Engineer: The target is the peptidase S24/S26A/S26B/S26C domain-containing protein from Lacticaseibacillus sharpeae.

Target sequence: MGKYAGDDDLFITNINGESMNRVIPNHSLVIIKHVDSFQDLYDGEIVIFSEDDESYSVKRFYNDKHMQIINFAPDSSDSSYHPINFRYEDMSDVKIIGRVVSALIEF

Starting binder: MSEVEEELKKVRVGTAEIELSERYNIVIHVDVLPKPSSGEPYYDINRMLYDKKKERIVAVFPAVVEEEEDIPEALLEGLAVNEAIAEAREAAEQ

The two are predicted to dock like this:
């Protein structure tokens, strides 16, 4: 068993939705690099997160350190997608899986 | 709702296209975006693999940097990755 799990902290999943369709088309296969803390993310990075362990969302990450608010914003041609905000104190309810490092688009 | 895009308006400030092979090009888009709350700019860099045979983008490698002077290093890193991916795809599809 891997006490030498190494630096291979990659996760692969499919995108199901249009929330980031200006960058990542629906049905893309994405490779995600695990992130230990939202404090290690840069503003504008594309992240995958979950609020309920049953579904994942993909959005741009923004950290307003002055207001201590995390904003997850869509980058979509579909105006029905909206930003989601969390106060730092509420981030324990959010599981950030990681940041998208690549998207492979189906043929 | 108004185009929320007004708060997240992208301004394309750079593009490049680099031929890797008869089949693949690297397409690069550099955009400036404002951060939603502060309005401060950051750079969104998308390095893409274009399949000339299929006439479409087949991979996207997003990245962000906060300073303009960091753009060249981000492009160089993305270029090496795109070259490796294109080579692997050509080998697999021979």
């Amino acid at each position: 068993m891997g006490k030498y799990a190494g630096d291979d902290d990659l996760f692969i999943t499919n995108i199901n939705g249009e929330s980031m369709n200006r960058v990542i088309p629906n049905h893309s296969l994405v490779i995600i690099k695990h992130v230990d803390s939202f404090q290690d993310l840069y503003d504008g990075e594309i992240v995958i997160f979950s609020e309920d362990d049953e579904s994942y969302s993909v959005k741009r990450f923004y950290n307003d350190k002055h207001m201590q608010i995390i904003n997850f914003a869509p980058d979509s041609s579909d105006s029905s997608y909206h930003p989601i905000n969390f106060r730092y104190e509420d981030m324990s309810d959010v599981k950030i899986i990681g940041r998208v490092v690549s998207a492979l688009i189906e043929f | 709702m108004s185009e929320v895009e007004e708060e997240l308006k992208k301004v394309r400030v750079g593009t490049a296209e680099i031929e890797l092979s008869e089949r693949y090009n690297i397409v690069i888009h550099v955009d400036v975006l404002p951060k939603p709350s502060s309005g401060e700019p950051y750079y969104d860099i998308n390095r893409m693999l274009y399949d000339k045979k299929k006439e479409r983008i087949v991979a996207v490698f997003p990245a962000v940097v906060e300073e303009e002077e960091d753009i060249p290093e981000a492009l160089l890193e993305g270029l090496a990755v795109n070259e490796a991916i294109a080579e692997a795809r050509e080998a697999a599809e021979q």

Analyst: Every structure and binding outcome here is predicted from a modelled interface, not measured.

Engineer: What does K10E/K35S/V64I do to the binder in the first round?

Analyst: It is predicted to weaken binding. In helix 1, Glu10 loses lysine's salt bridge to target Asp75. Ser35 trades a salt bridge with target Asp43 for a hydrogen bond, and Ile64 adds contact with target Tyr42. The binder also shifts, and no single mutation can be blamed.

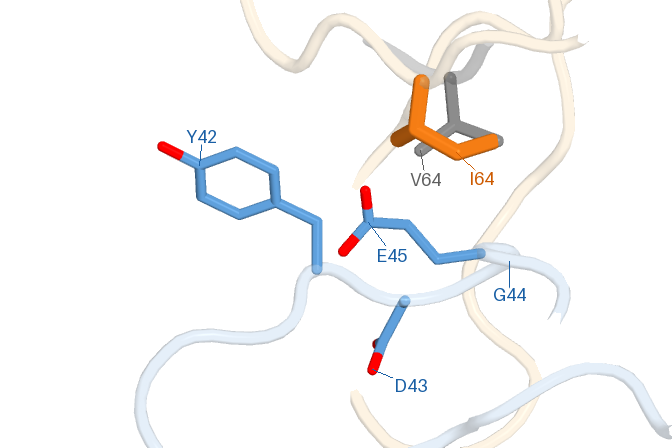
V64I beside target Tyr42, Asp43, Gly44 and Glu45, with the old side chain gray, the new orange and target residues blue. Each close-up shows one of several predicted models, with close polar atoms joined by dashes; the text goes by what most predictions agree on, which may be fewer bonds.

Engineer: And L8V, in helix 1?

Analyst: Predicted binding is essentially unchanged. Neither side chain keeps a contact with the target, and the starting binder remains the parent sequence.

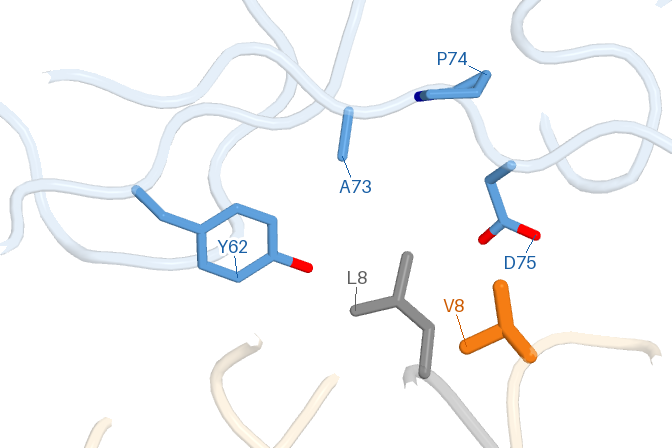
L8V with target Tyr62, Ala73, Pro74 and Asp75.

Engineer: What about K35R, on strand 2?

Analyst: It comes out level in the prediction and is not kept. Arginine, long and positive like lysine, preserves both the packing and the salt bridge with target Asp43.

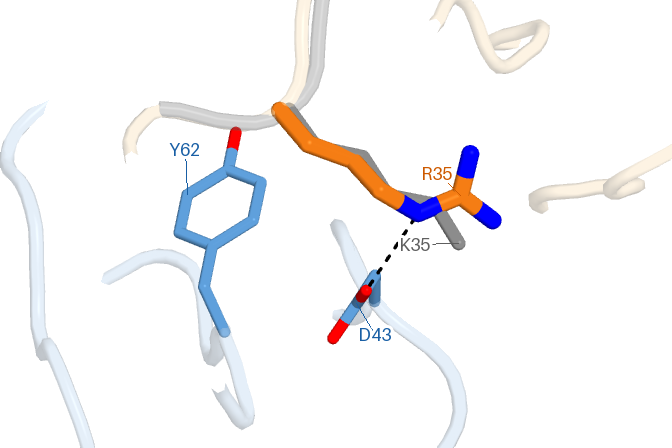
K35R near target Asp43 and Tyr62.

Engineer: How does P36D fare, in the adjoining loop?

Analyst: It comes out far behind in the prediction. Binder Pro36 rests against target Tyr62, whereas the aspartate variant cannot be placed reliably. A negative charge may suit this aromatic patch with acidic neighbours poorly, but that is an inference.

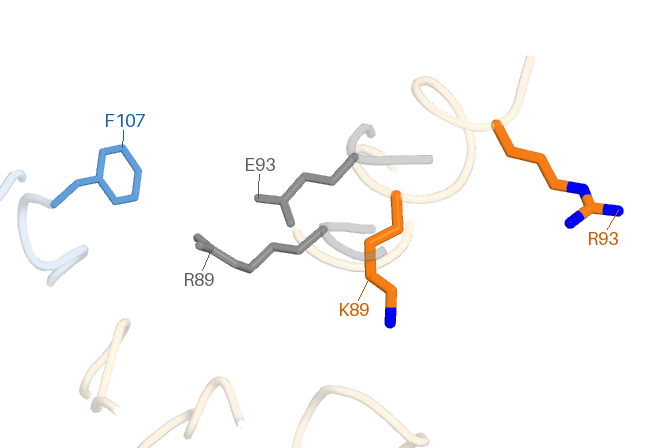
P36D with target Tyr62 and Asn71.

Engineer: What happens with K35H?

Analyst: This mutation is predicted to weaken binding. Histidine touches target Tyr62 and hydrogen-bonds to target Asp43 and the Asn63 backbone, but forms no salt bridge. A shorter, mostly neutral ring seems a poorer fit here than lysine or arginine, despite its added contacts.

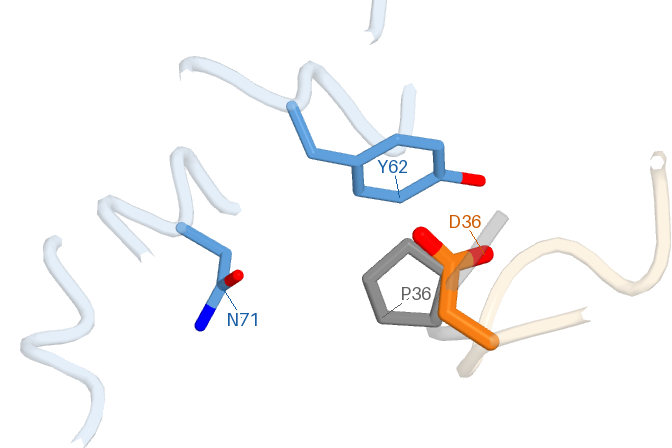
K35H among target Asp43, Tyr62, Asn63 and Asp64.

Engineer: And P62L, on strand 4?

Analyst: It falls behind in the prediction. Leucine reaches target Val100 and Val101 and, unlike proline, has a backbone NH available for strand pairing. It gains a backbone hydrogen bond with Val101, but leaves target Ile46 as the binder shifts, suggesting it is too bulky.

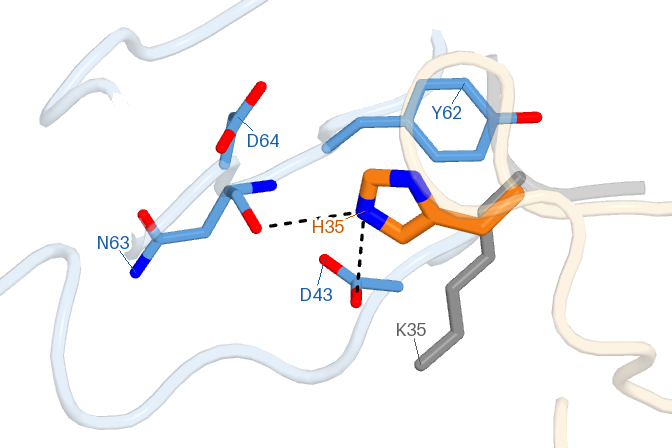
P62L near target Ile46, Val100, Val101 and Ser102.

Engineer: What does the loop mutation R12G do?

Analyst: It is predicted to strengthen binding, and this becomes the parent sequence. Neither residue holds a target contact, but binder Lys10 loses both its salt bridge to target Asp75 and its closeness to the positive target Arg60. Glycine may let the loop relax and ease that repulsion.

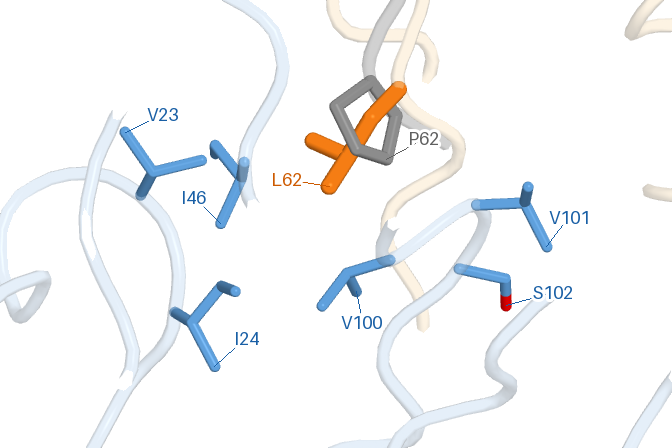
R12G, with the old binder overlaid on the new pose and no target residue close enough to draw.

Engineer: How about P62V?

Analyst: The prediction is a tie, so proline stays. Valine gains packing and a backbone hydrogen bond with target Val101 while retaining target Ile46, perhaps because it is more compact than leucine. Elsewhere, binder Ile85 meets target Leu104, and binder Lys35 loses its salt bridge.

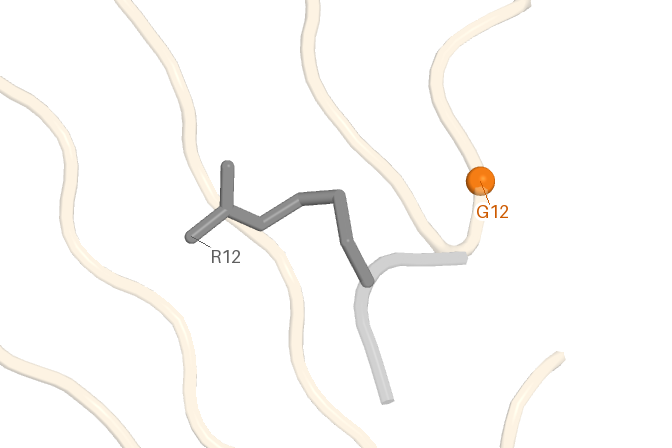
P62V near target Ile46, Val100, Val101 and Ser102.

Engineer: And V64I alone, further along strand 4?

Analyst: Predicted binding holds steady, and the mutation is set aside. The larger side chain reaches target Tyr42 as well as Gly44 and Glu45. However, binder Lys35 loses its salt bridge, and binder Tyr42 stops packing against target Tyr62.

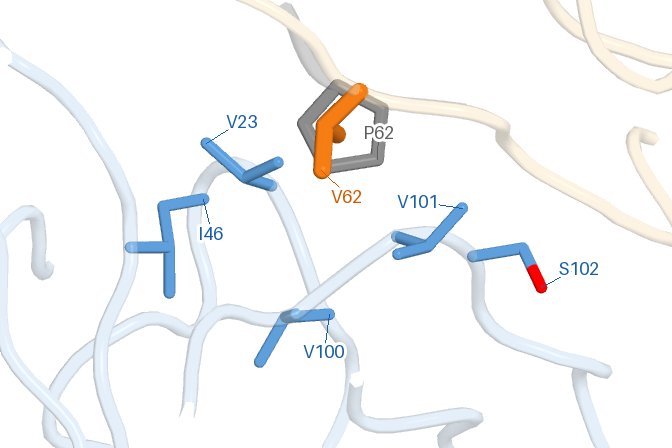

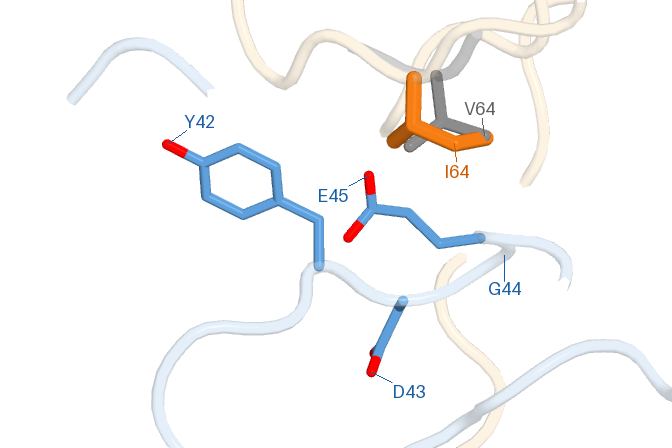

V64I beside target Tyr42, Asp43, Gly44 and Glu45.

Engineer: What comes of E77D?

Analyst: It makes no real difference to the prediction and is dropped. Neither acidic side chain engages the target consistently from this loop.

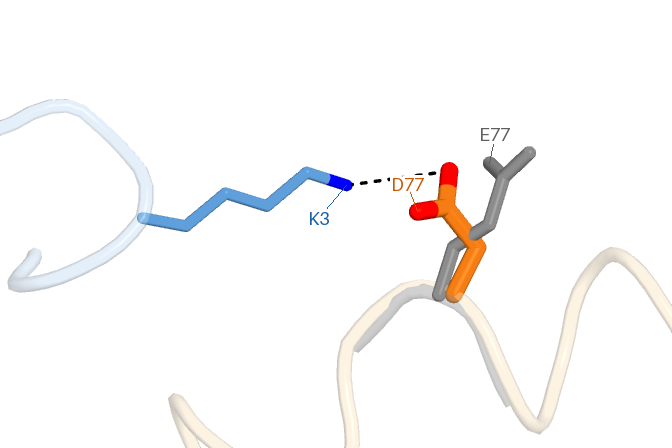
E77D with target Lys3.

Engineer: What about I57T/P62V/V64I, all on strand 4?

Analyst: The combination comes out ahead in the prediction and becomes the parent sequence. Thr57 only grazes target Ile105, as isoleucine does. Val62 adds the backbone bond to target Val101, and Ile64 reaches target Tyr42. Binder Lys54 and Arg56 gain salt bridges to target Glu106, while binder Lys35 loses its own to target Asp43. P62V and V64I are each neutral alone and I57T is never isolated, so the credit belongs to the set.

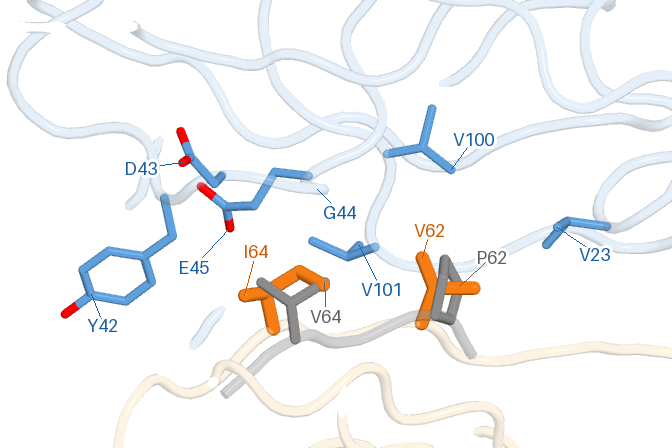
P62V/V64I with target Tyr42, Gly44, Glu45, Val100 and Val101.

Engineer: How does E7Q/K35S/E77D compare?

Analyst: It is predicted to weaken binding. Binder positions 7, in helix 1, and 77 have no lasting target contact before or after. Ser35 replaces packing against target Asp43 with a hydrogen bond, and binder Val58 loses its backbone bond to target Glu106. K35S now appears in two losing rounds, which is suggestive, though it never appears alone.

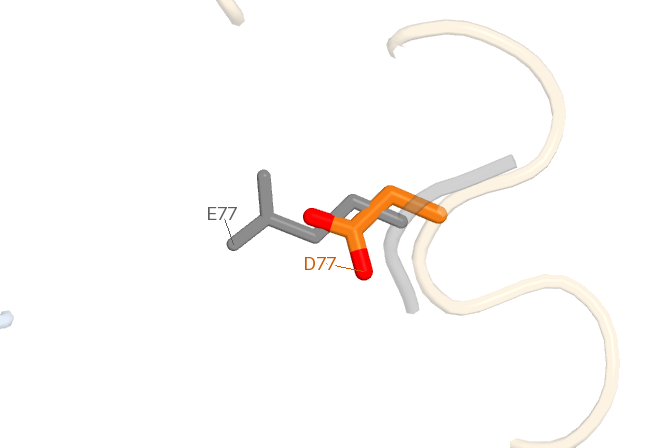
E77D, with no target residue near enough to show.

Engineer: And E66Q, in the loop after strand 4?

Analyst: The prediction stays level, so glutamate remains. Both side chains lie against target Tyr42, suggesting the charge matters little. Elsewhere, binder Val60 gains contact with target Ile105, while binder Ile64 loses target Tyr42.

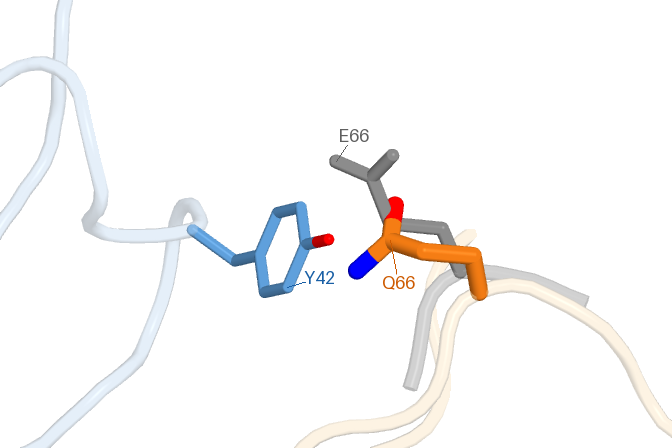
E66Q beside target Tyr42.

Engineer: What does P36W/R56D/F61Q give?

Analyst: Predicted binding is about the same, and the parent sequence stands. Trp36 spreads across target Tyr62, Asn63, Asp64 and Asn71, and Gln61 hydrogen-bonds to target Ser102, which phenylalanine only brushes. Asp56 gives up the salt bridge to target Glu106. Gains and losses may cancel.

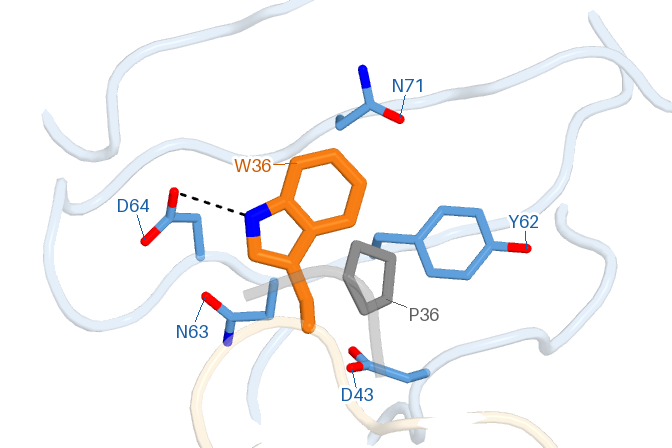
P36W among target Asp43, Tyr62, Asn63, Asp64 and Asn71.

Engineer: And Y42V/V58L/R89H?

Analyst: That set comes out behind in the prediction. On binder strand 3, Val42 loses tyrosine's hydrogen bond to target Tyr62 and most of its packing. Leu58 keeps the backbone bond with target Ile105 but not Glu106. In helix 3, His89 loses arginine's bond to the Glu106 backbone, and binder Lys54 loses its salt bridge too. Any of these could contribute.

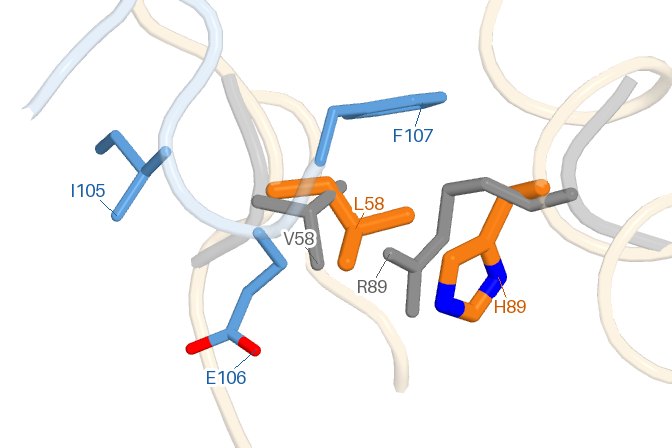
V58L/R89H near target Ile105, Glu106 and Phe107.

Engineer: Which design is best overall?

Analyst: The one carrying R12G/I57T/P62V/V64I, which comes out far ahead of the start in the prediction and has a confidently modelled interface.

Final binder: MSEVEEELKKVGVGTAEIELSERYNIVIHVDVLPKPSSGEPYYDINRMLYDKKKERTVAVFVAIVEEEEDIPEALLEGLAVNEAIAEAREAAEQ

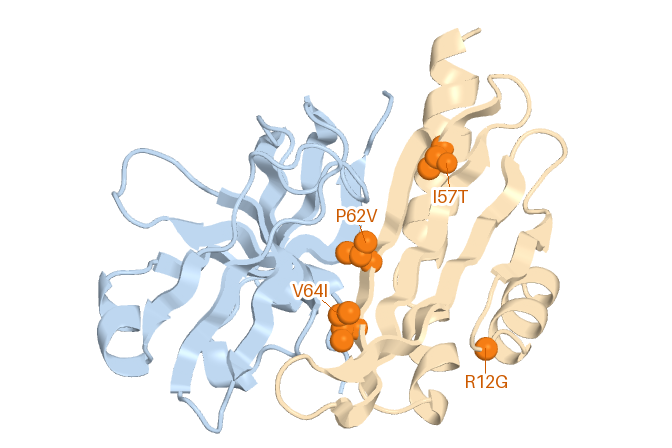
The final complex, with the target pale blue, the binder pale orange and side chains that differ from the start as orange spheres.

Engineer: So what does this target want from a binder?

Analyst: The predictions favor a binder strand that pairs through residues 58, 60 and 62 with the target backbone from Val101 to Glu106. Binder position 62 suits a compact hydrophobic residue that retains target Ile46, and position 64 suits valine or isoleucine over target Gly44 and Glu45.

Around that strand, they favor positive side chains at binder 54 and 56 near target Glu106, lysine or arginine at 35 near target Asp43, and glycine at 12, outside the contact surface. The best design also keeps binder Tyr42 bonded to target Tyr62, binder Asp44 paired with target Arg60, and binder Arg89 bonded to the target Glu106 backbone. Binder position 36 suits proline, with tryptophan tolerated in combination.

In the binder, the predictions disfavor aspartate at 36 most strongly, along with histidine at 35, leucine at 62 and, less certainly, serine at 35.